Interviewer: The target is a RelE/ParE family toxin from a type II toxin-antitoxin system, and the binder is a nanobody. These are the two starting sequences.
Toxin, the target: MSGEYQTLDFTVTFLETFAAKDFAAADRKAILKALRLLDMNEQHPSLRVHKLEGDRAGSWSASASASASLRLVFERVGERRKRLLTCSKHYDR
Nanobody, the starting binder: QVQLVESGGGSVQAGGSLRLSCAASGVTFSINVMGWFRQAPGKQREFVAAINLRNGNLYYADSVKGRFTITRDNAKNTMYLQMDSLKPEDTAVYYCNAMVLSRGGQDKEYWGQGTQVTVSS

Predicted structure:
């Protein structure tokens, strides 16, 4: 594939959280880098991809920063497809 | 380098219509999503509408669904937002945004300078 992202789908909620959160420019850049890594190699250690529990069971989390303060939530749909649900600036320590 | 230029803003009375344009220029492989965001005085920026250029999917905020229509002209690298049944609550500066995600390490977003839309009673 010629450099297009092939595994990611967007949602209205993801776009709303990306736009409506008052992210600094550096945060938005980190989110875009994490999206690229998630598409290329979801096993990348910096992403810390893991399954979510409780109310969000069936969803997955990826970290967009070393502190895990920037977070992507997605679900797996079909073969090798990820549907982006939200991005946020929260701590989950 | 992508540059985005918005046009088509202005003043209308409630119930009226406007059509916004966002022209993209520069070298533009790999633009994945283009969209519209808006910000009213004293409020946070909010998502309005977007199109995924890879697959053609359209996304609308609930507040504009059924009133706004996003389209594109593939030949001109131009995205449009048709805004019908305008309400005073739609008054804001409207920004065009492009999200570029590329394996070449050029993960960037671009913003236009904004165009004012004013809807009066």
């Amino acid at each position: 594939m010629s450099g297009e992202y092939q595994t990611l789908d967007f949602t209205v909620t993801f776009l709303e959280t990306f736009a409506a959160k008052d992210f600094a420019a550096a945060d938005r850049k980190a989110i875009l880098k994490a999206l690229r890594l998630l598409d290329m190699n979801e096993q990348h250690p910096s992403l810390r991809v893991h399954k979510l529990e409780g109310d969000r069971a069936g969803s997955w989390s990826a970290s967009a920063s070393a502190s895990a303060s920037l977070r992507l939530v997605f679900e797996r749909v079909g073969e090798r497809r990820k549907r982006l649900l939200t991005c946020s600036k929260h701590y989950d320590r | 380098q992508v540059q985005l230029v918005e046009s088509g803003g202005g003043s209308v009375q409630a119930g009226g219509s406007l059509r916004l344009s966002c022209a993209a220029s520069g070298v533009t492989f790999s633009i994945n999503v283009m969209g519209w965001f808006r910000q009213a005085p004293g409020k946070q920026r909010e998502f309005v509408a977007a199109i995924n250029l890879r697959n053609g999917n359209l996304y609308y905020a609930d507040s504009v669904k059924g009133r706004f229509t996003i389209t594109r002209d593939n030949a001109k690298n131009t995205m449009y937002l048709q805004m019908d049944s305008l309400k005073p609550e739609d008054t804001a500066v409207y920004y065009c945004n492009a999200m570029v995600l590329s394996r070449g390490g050029q993960d960037k977003e671009y913003w236009g300078q904004g165009t004012q839309v004013t809807v009066s009673s």
Numbers simply count along each chain. Where does the nanobody sit?

Designer: It sits mostly on the toxin's helices, across a greasy surface that includes Phe10, Val12, Leu15, Phe18, Leu32 and Leu35, with basic residues such as Arg28, Lys33 and Arg36 around it. In the binder, Val33 of CDR1 meets Phe10, and Tyr59 of CDR2 covers Phe10, Thr11, Val12 and Leu15. From CDR3, Met99 and Leu101 reach Leu32, while Asp107 and Glu109 form salt bridges with the toxin's Arg36 and Arg28. Framework residues Phe37, Arg45 and Phe47 also touch the toxin. Nothing here is measured: the structures and the effects of every mutation come from a prediction model, and real binding is unknown.

Interviewer: The first mutant carries two CDR2 mutations, N52F and R54S. What happens?

Designer: It is predicted to bind far more weakly, so the template stays as it is. In the template, Asn52 only grazes the toxin's Phe10, while Arg54 hydrogen-bonds to the backbone of Tyr5 and lies near Arg81, a like charge. The mutant has no reliable predicted placement, so there are no new contacts to read. Losing arginine's hydrogen bond may contribute, but the pair can't be separated here.

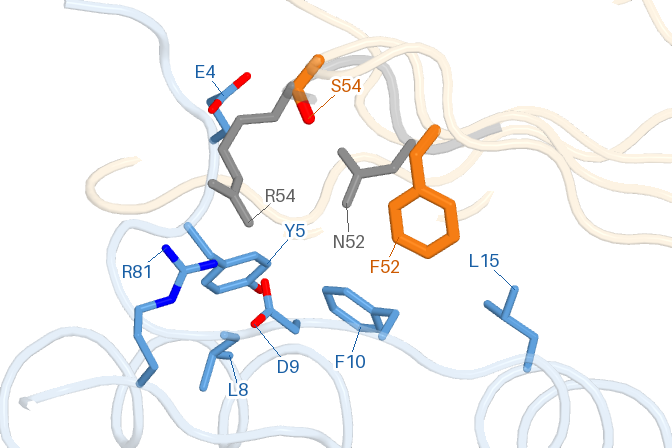
N52F and R54S near the toxin's Tyr5, Asp9, Phe10 and Arg81, with old side chains gray, new ones orange and the toxin's residues blue. Here and below, any dashes link polar atoms that lie close in one sampled model; the description keeps to bonds found in a majority of the models.

Interviewer: Next, Y59W in CDR2 comes with G105T in CDR3. One swaps aromatics; the other adds a side chain to a glycine.

Designer: This mutant ranks far worse, and the template is kept. Tyr59 lies against the toxin's Phe10, Thr11, Val12 and Leu15, whereas Gly105 has no steady contact. The model can't place the mutant with confidence. Tryptophan is larger than tyrosine and may crowd that patch, but G105T could equally be at fault.

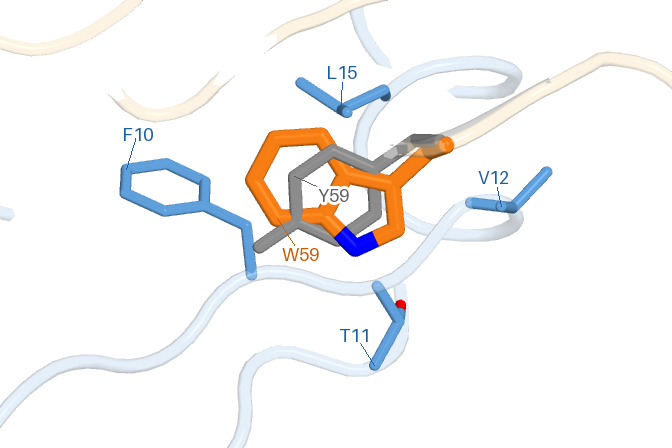
Y59W laid onto the template's pose, beside the toxin's Phe10, Thr11, Val12 and Leu15.

Interviewer: What about a gentler pair, Y59F and M99L? Both keep the side chains hydrophobic.

Designer: Computed binding goes down sharply, and the template doesn't change. Tyr59 has the same four toxin neighbors as before, and Met99 in CDR3 sits against Phe18 and Leu32. Once more the model gives no dependable arrangement. Y59F removes only a hydroxyl and M99L changes only the shape of a greasy side chain, so the contacts don't explain so large a drop.

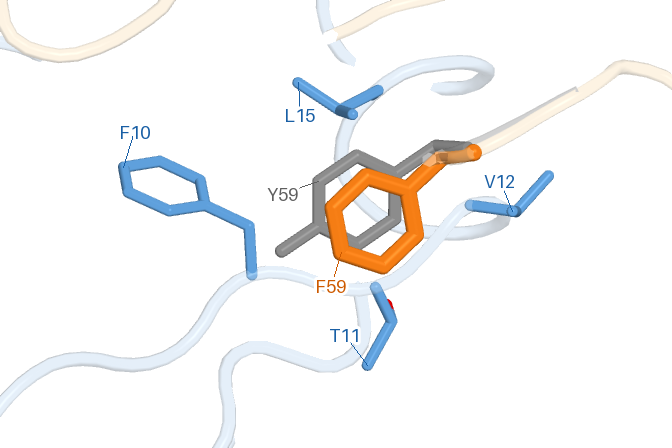
Y59F laid onto the template's pose, with the toxin's Phe10, Thr11, Val12 and Leu15.

Interviewer: Now both CDR3 acids go at once: D107A and E109G.

Designer: That is predicted to be very damaging, so the template stands. Asp107 touches the toxin's Leu32 and Arg36 and forms a salt bridge with Arg36. Glu109 does likewise with Arg28, while also touching Phe18. Neither replacement can carry a charge, and the predicted complex is no longer well defined. Losing both charge pairs is a likely reason, though this mutant can't say which acid matters more.

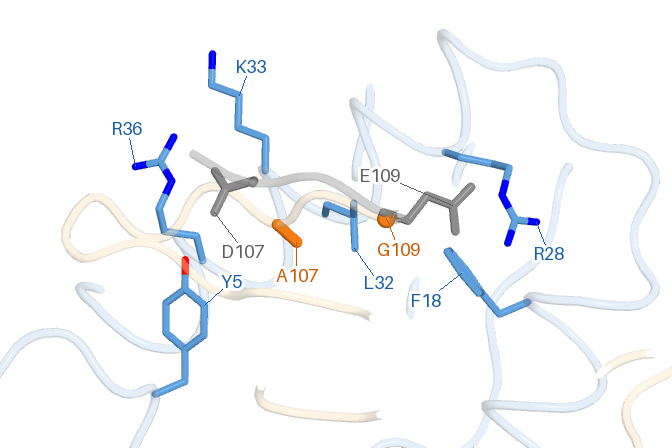
D107A and E109G laid onto the template's pose, near the toxin's Phe18, Arg28, Leu32 and Arg36.

Interviewer: V33D in CDR1 is paired with R103T in CDR3. How does that do?

Designer: It ranks far worse, and the template remains. Val33 rests on the toxin's Phe10, and Arg103 lies along Met40. The mutant gets no trustworthy placement. A charged aspartate is a poor match for Phe10's greasy ring, which may be the problem, but R103T changes at the same time.

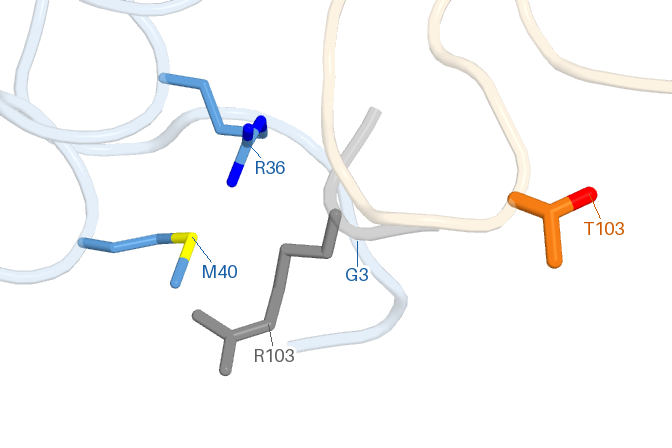
R103T laid onto the template's pose, with the toxin's Gly3, Arg36 and Met40.

Interviewer: L101I and K108N, both in CDR3, come next. The first only reshapes a hydrophobic side chain; the second removes a positive charge.

Designer: The mutant is predicted to bind more tightly, and it becomes the new template. Leu101 contacts the toxin's Tyr5, Leu32 and Leu35; Ile101 keeps the first two and trades Leu35 for Arg36. Residue 108 stays at the margin, with lysine grazing Leu32 and asparagine grazing Lys29 as well. Removing a positive charge near Lys29 may help, but the two mutations arrive together and neither can take the credit.

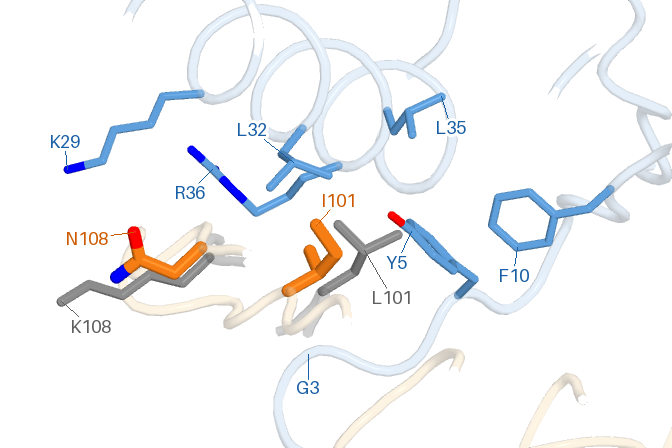
L101I and K108N near the toxin's Tyr5, Lys29, Leu32, Leu35 and Arg36.

Interviewer: On that template, Y59R is combined with R103M. What does the model make of it?

Designer: Computed binding falls a long way, so the template is unchanged. Tyr59 now touches the toxin's Phe10, Val12 and Leu15, and Arg103 lies against Met1 and Met40. No firm pose comes out for the mutant. Y59R puts a positive charge on a largely hydrophobic patch, a plausible cost, but R103M may share the blame.

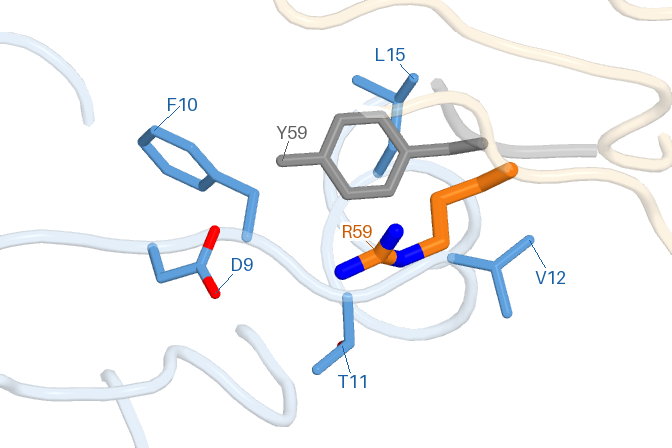
Y59R with the toxin's Asp9, Phe10, Thr11, Val12 and Leu15.

Interviewer: Here is a single mutation, E109D. It keeps the acid in CDR3 but shortens it.

Designer: It is predicted to be advantageous, and the template now carries Asp109. Glutamate and aspartate both touch the toxin's Arg28 and form a salt bridge with it. The listed contacts are the same, so they don't show where the gain comes from. What this mutant does isolate is the preference itself: at 109, the shorter acid ranks above the longer one.

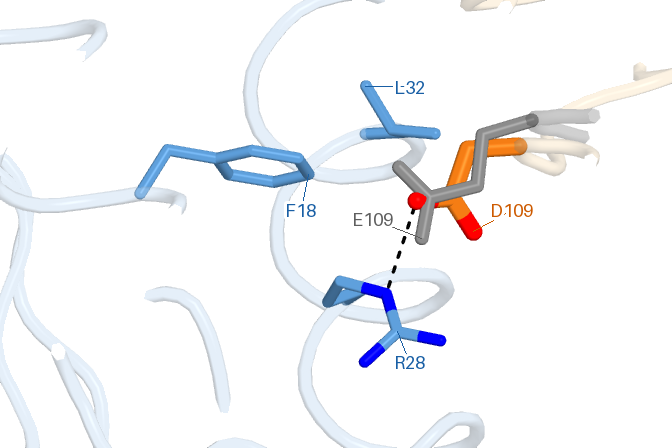
E109D near the toxin's Phe18, Arg28 and Leu32.

Interviewer: N32H in CDR1 and N108G in CDR3 follow.

Designer: This mutant ranks about level with the template, which is retained. Asn32 hydrogen-bonds to the backbone of the toxin's Gly3; His32 gives that up and just grazes Phe10. Gly108 still skims Leu32 but no longer reaches Lys29, and Met99 loses its contact with Phe10. These are mostly light contacts, which may be why the change is tolerated.

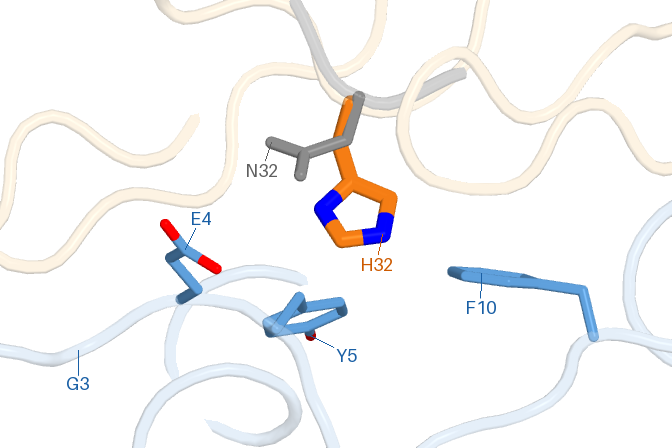
N32H with the toxin's Gly3, Glu4, Tyr5 and Phe10.

Interviewer: V33D returns, this time alone.

Designer: It is predicted to be highly damaging by itself, so the template stays. Val33 still rests on the toxin's Phe10, and with aspartate there the model finds no convincing pose. The likely reason is the mismatch between a charged side chain and a greasy ring. It also means the earlier V33D and R103T mutant needs no harm from R103T to explain its drop.

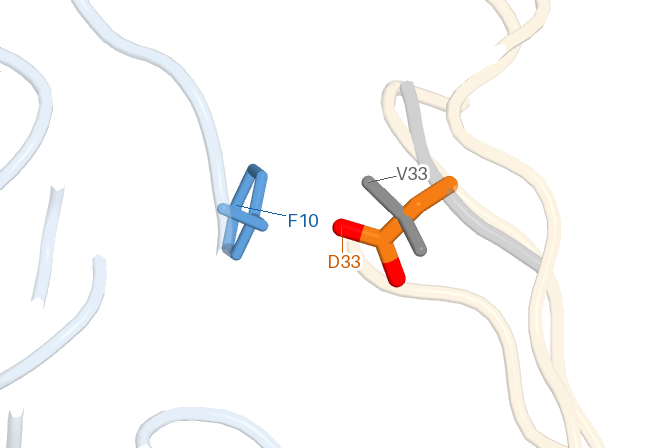
V33D laid onto the template's pose, facing the toxin's Phe10.

Interviewer: If position 33 faces a phenylalanine, what does a large aromatic do there? The mutation is V33W.

Designer: It ranks far worse too, and valine stays in the template. This time there is a pose to inspect. Trp33 still contacts the toxin's Phe10, but in CDR3 Asp107 loses its contact with Lys33 and Asp109 its contact with Arg28. Tryptophan is much bulkier than valine, so it may be disturbing its surroundings.

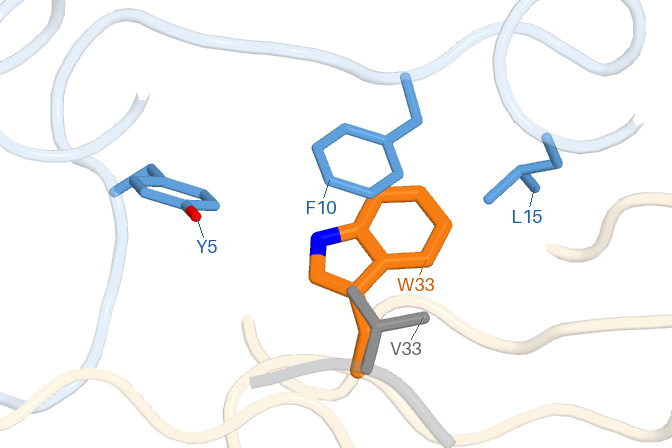
V33W beside the toxin's Tyr5, Phe10 and Leu15.

Interviewer: Y59H and D107T are tried together next.

Designer: The pair is predicted to be strongly harmful, and the template holds. Tyr59 covers the toxin's Phe10, Thr11, Val12 and Leu15. Asp107 touches Leu32, Lys33 and Arg36, with a salt bridge to Arg36. The mutant's placement is too uncertain to interpret. Threonine has no charge to offer Arg36, a probable loss, but the part played by Y59H stays open.

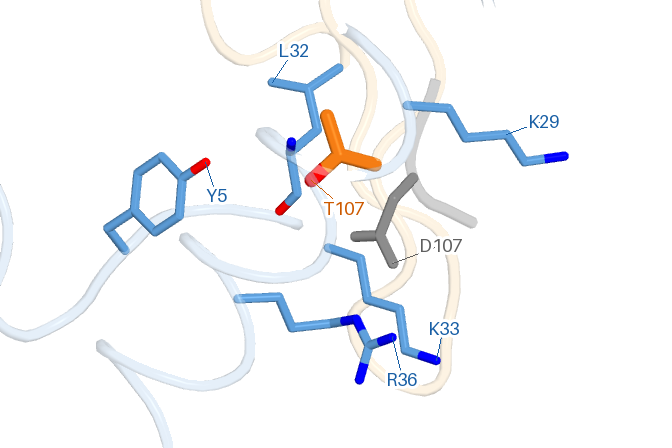
D107T laid onto the template's pose, near the toxin's Leu32, Lys33 and Arg36.

Interviewer: N32H reappears, now with I101W in CDR3.

Designer: Computed binding goes up, and this mutant becomes the template. Ile101 meets the toxin's Tyr5, Leu32 and Arg36; Trp101 meets Leu8, Leu32, Leu35 and Arg36. His32 swaps the hydrogen bond to Gly3's backbone for a light touch on Asp39. Elsewhere, Asn52 gains a hydrogen bond to Asp9 and contact with Phe10, while Tyr59 loses Val12 and Met99 loses Phe10. Tryptophan's large hydrophobic surface suits those leucines and may drive the gain. N32H made little difference alongside N108G, which fits that reading without proving it.

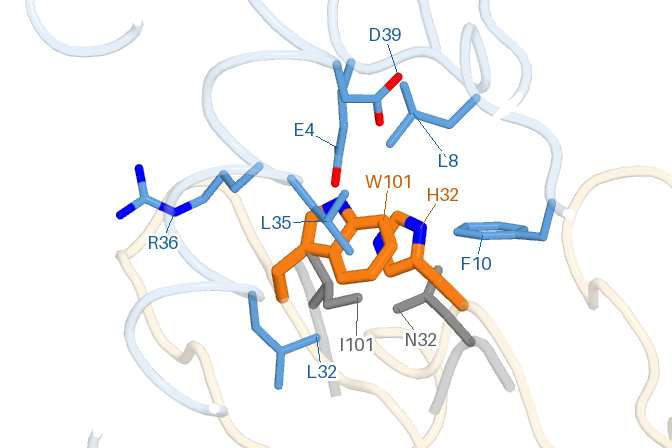
N32H and I101W with the toxin's Leu8, Leu32, Leu35, Arg36 and Asp39.

Interviewer: Against this template, Y59P joins D107Y.

Designer: It is predicted to bind far more weakly, so nothing carries forward. Tyr59 now hydrogen-bonds to the toxin's Asp9 and touches Phe10 and Leu15, and Asp107 keeps its salt bridge with Arg36. The model can't settle on a pose for the mutant. D107Y removes the negative charge facing Arg36, a reasonable suspect, yet Y59P could do harm of its own.

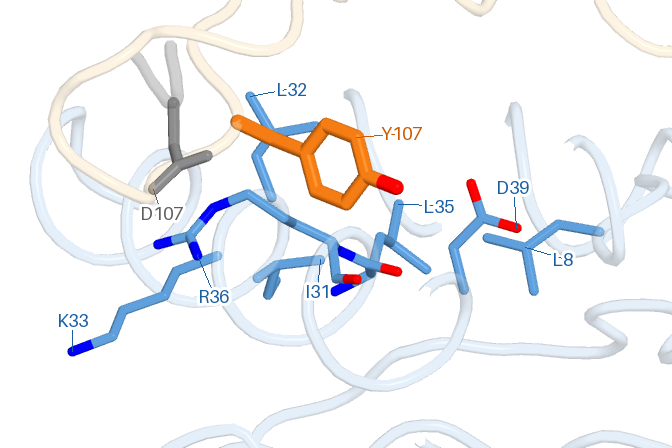
D107Y laid onto the template's pose, near the toxin's Leu32, Lys33, Arg36 and Asp39.

Interviewer: D107K tests that position without a partner, reversing its charge.

Designer: Alone, it ranks far worse, and aspartate stays in the template. Asp107 sits among the toxin's Leu32, Lys33 and Arg36. Lysine would set a positive charge beside two others, and repulsion is the likely reason that no dependable complex is predicted. This is the clearest sign that residue 107 matters in its own right.

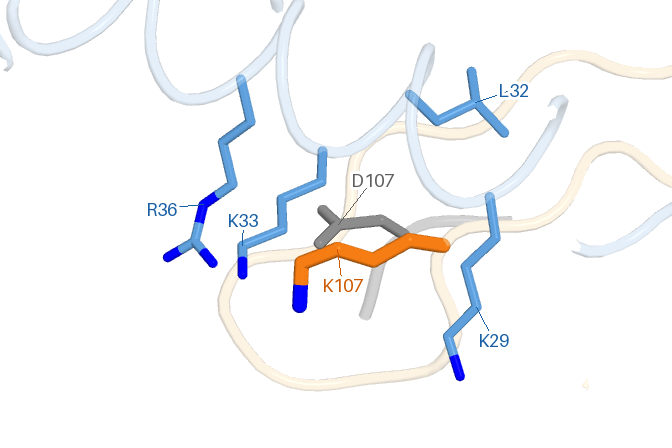
D107K with the toxin's Lys29, Leu32, Lys33 and Arg36.

Interviewer: N108K restores the lysine the starting binder had. Does it matter?

Designer: Hardly: it is predicted to be harmless, level with the template, which keeps asparagine. Either side chain does no more than graze the toxin's Leu32. With so light a contact, little change is unsurprising.

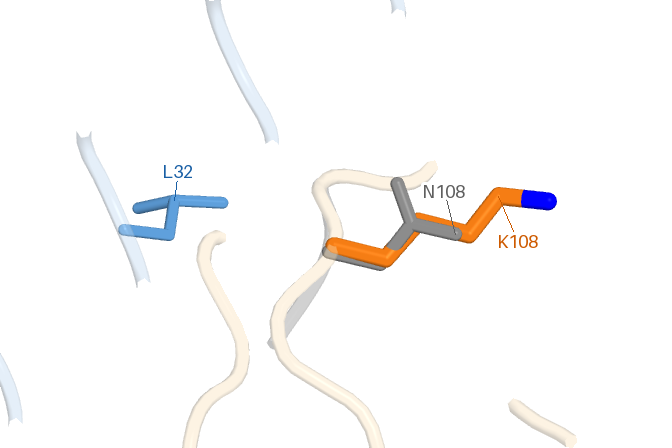
N108K near the toxin's Leu32.

Interviewer: N52R gives CDR2 a long, positively charged side chain.

Designer: It is predicted to be tolerated, with no real gain, so the template is kept. Asn52 hydrogen-bonds to the toxin's Asp9 and touches Phe10. Arg52 keeps Phe10, forms a salt bridge with Glu4 and hydrogen-bonds to the backbones of Tyr5 and Leu8. The binder also resettles: His32 and Trp101 pick up contacts, while Asn57 and Tyr59 lose their hydrogen bonds to Asp9 and Met99 loses Leu32. The gains and losses may roughly cancel.

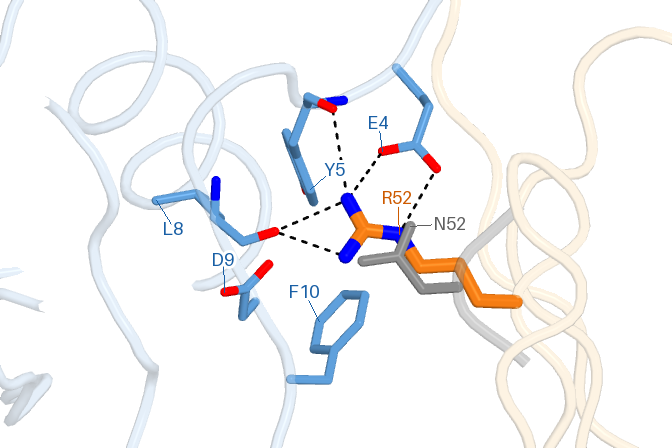
N52R with the toxin's Glu4, Tyr5, Leu8, Asp9 and Phe10.

Interviewer: Y59R is tried again, now with N108F.

Designer: This mutant ranks far worse, and the template is unchanged. Arg59 does find a partner, a salt bridge with the toxin's Glu16, and Phe108 touches Phe10, Phe18, Ile31, Leu32 and Leu35. But the whole binder shifts, and Phe47 loses Val12 and Leu15. The new contacts look generous, so the contacts alone don't account for the size of the drop, and neither mutation can be singled out.

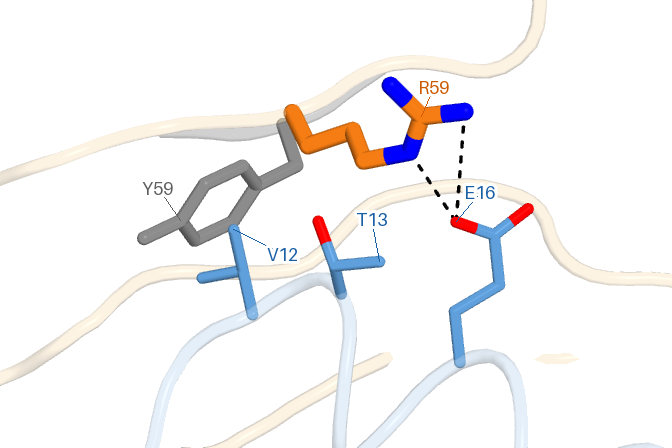
Y59R in the new pose with the old binder laid over it, near the toxin's Val12, Thr13 and Glu16.

Interviewer: And R54S with Y59N, both in CDR2?

Designer: Computed binding stays about the same, and the template is retained. Ser54 keeps Arg54's contact with the toxin's Gln6. Asn59 gives up Asp9 and Phe10's side chain, but hydrogen-bonds to Phe10's backbone and touches Val12 and Leu15. Asn52 and Asn57 also pick up contacts. Asparagine is smaller than tyrosine but still polar, which may help it stand in here.

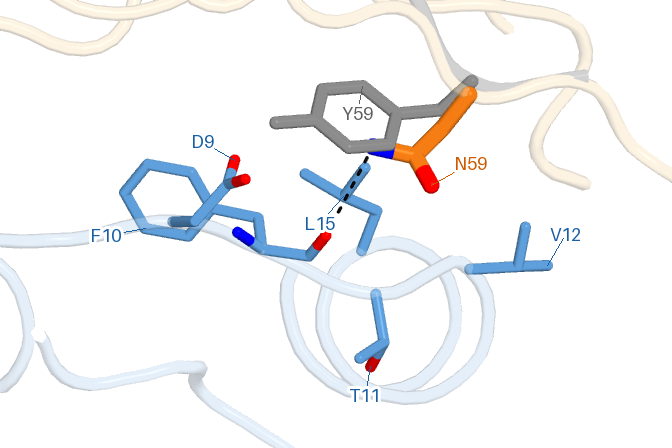
Y59N with the toxin's Asp9, Phe10, Val12 and Leu15.

Interviewer: So which design finishes on top?

Designer: The template from the N32H and I101W mutant. It differs from the starting binder by N32H, L101W, K108N and E109D, and it ranks far better in the predictions.
Final nanobody: QVQLVESGGGSVQAGGSLRLSCAASGVTFSIHVMGWFRQAPGKQREFVAAINLRNGNLYYADSVKGRFTITRDNAKNTMYLQMDSLKPEDTAVYYCNAMVWSRGGQDNDYWGQGTQVTVSS

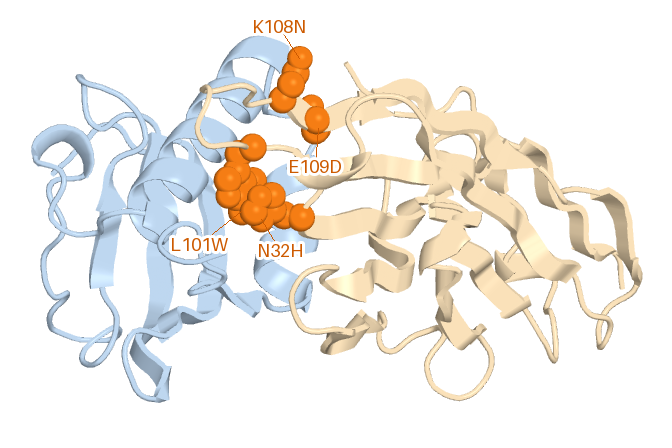
The whole final complex, with the toxin in pale blue, the nanobody in pale orange and the side chains that differ from the start as orange spheres.

Interviewer: What, then, does this toxin want from a binder?

Designer: The predictions favor a greasy center flanked by negative charge. At 33, they favor a compact hydrophobic residue against the toxin's Phe10: valine holds, while aspartate and tryptophan each fail alone. At 101, a broad hydrophobic side chain over Leu8, Leu32 and Leu35 looks best, though both gains there come with a second mutation.

At 107, keep an acid for Arg36. Lysine fails alone, and alanine, threonine and tyrosine all sit in failing pairs. At 109, keep an acid for Arg28, with aspartate preferred to glutamate.

Position 59 is less settled. Tryptophan, phenylalanine, arginine, histidine and proline all appear in failing pairs, yet asparagine is tolerated alongside R54S, so tyrosine is a safe choice rather than a proven need. Position 52 accepts asparagine or arginine; phenylalanine is doubtful, seen only in a failing pair. Position 108 accepts asparagine, glycine or lysine, and position 32 seems to take asparagine or histidine.

Met99 and Arg103 make contacts worth keeping, including Arg103's salt bridge with Glu4 in the final design, but neither is tested alone. Above all, avoid a charge against Phe10, bulk at 33, and positive charge facing Lys33 and Arg36.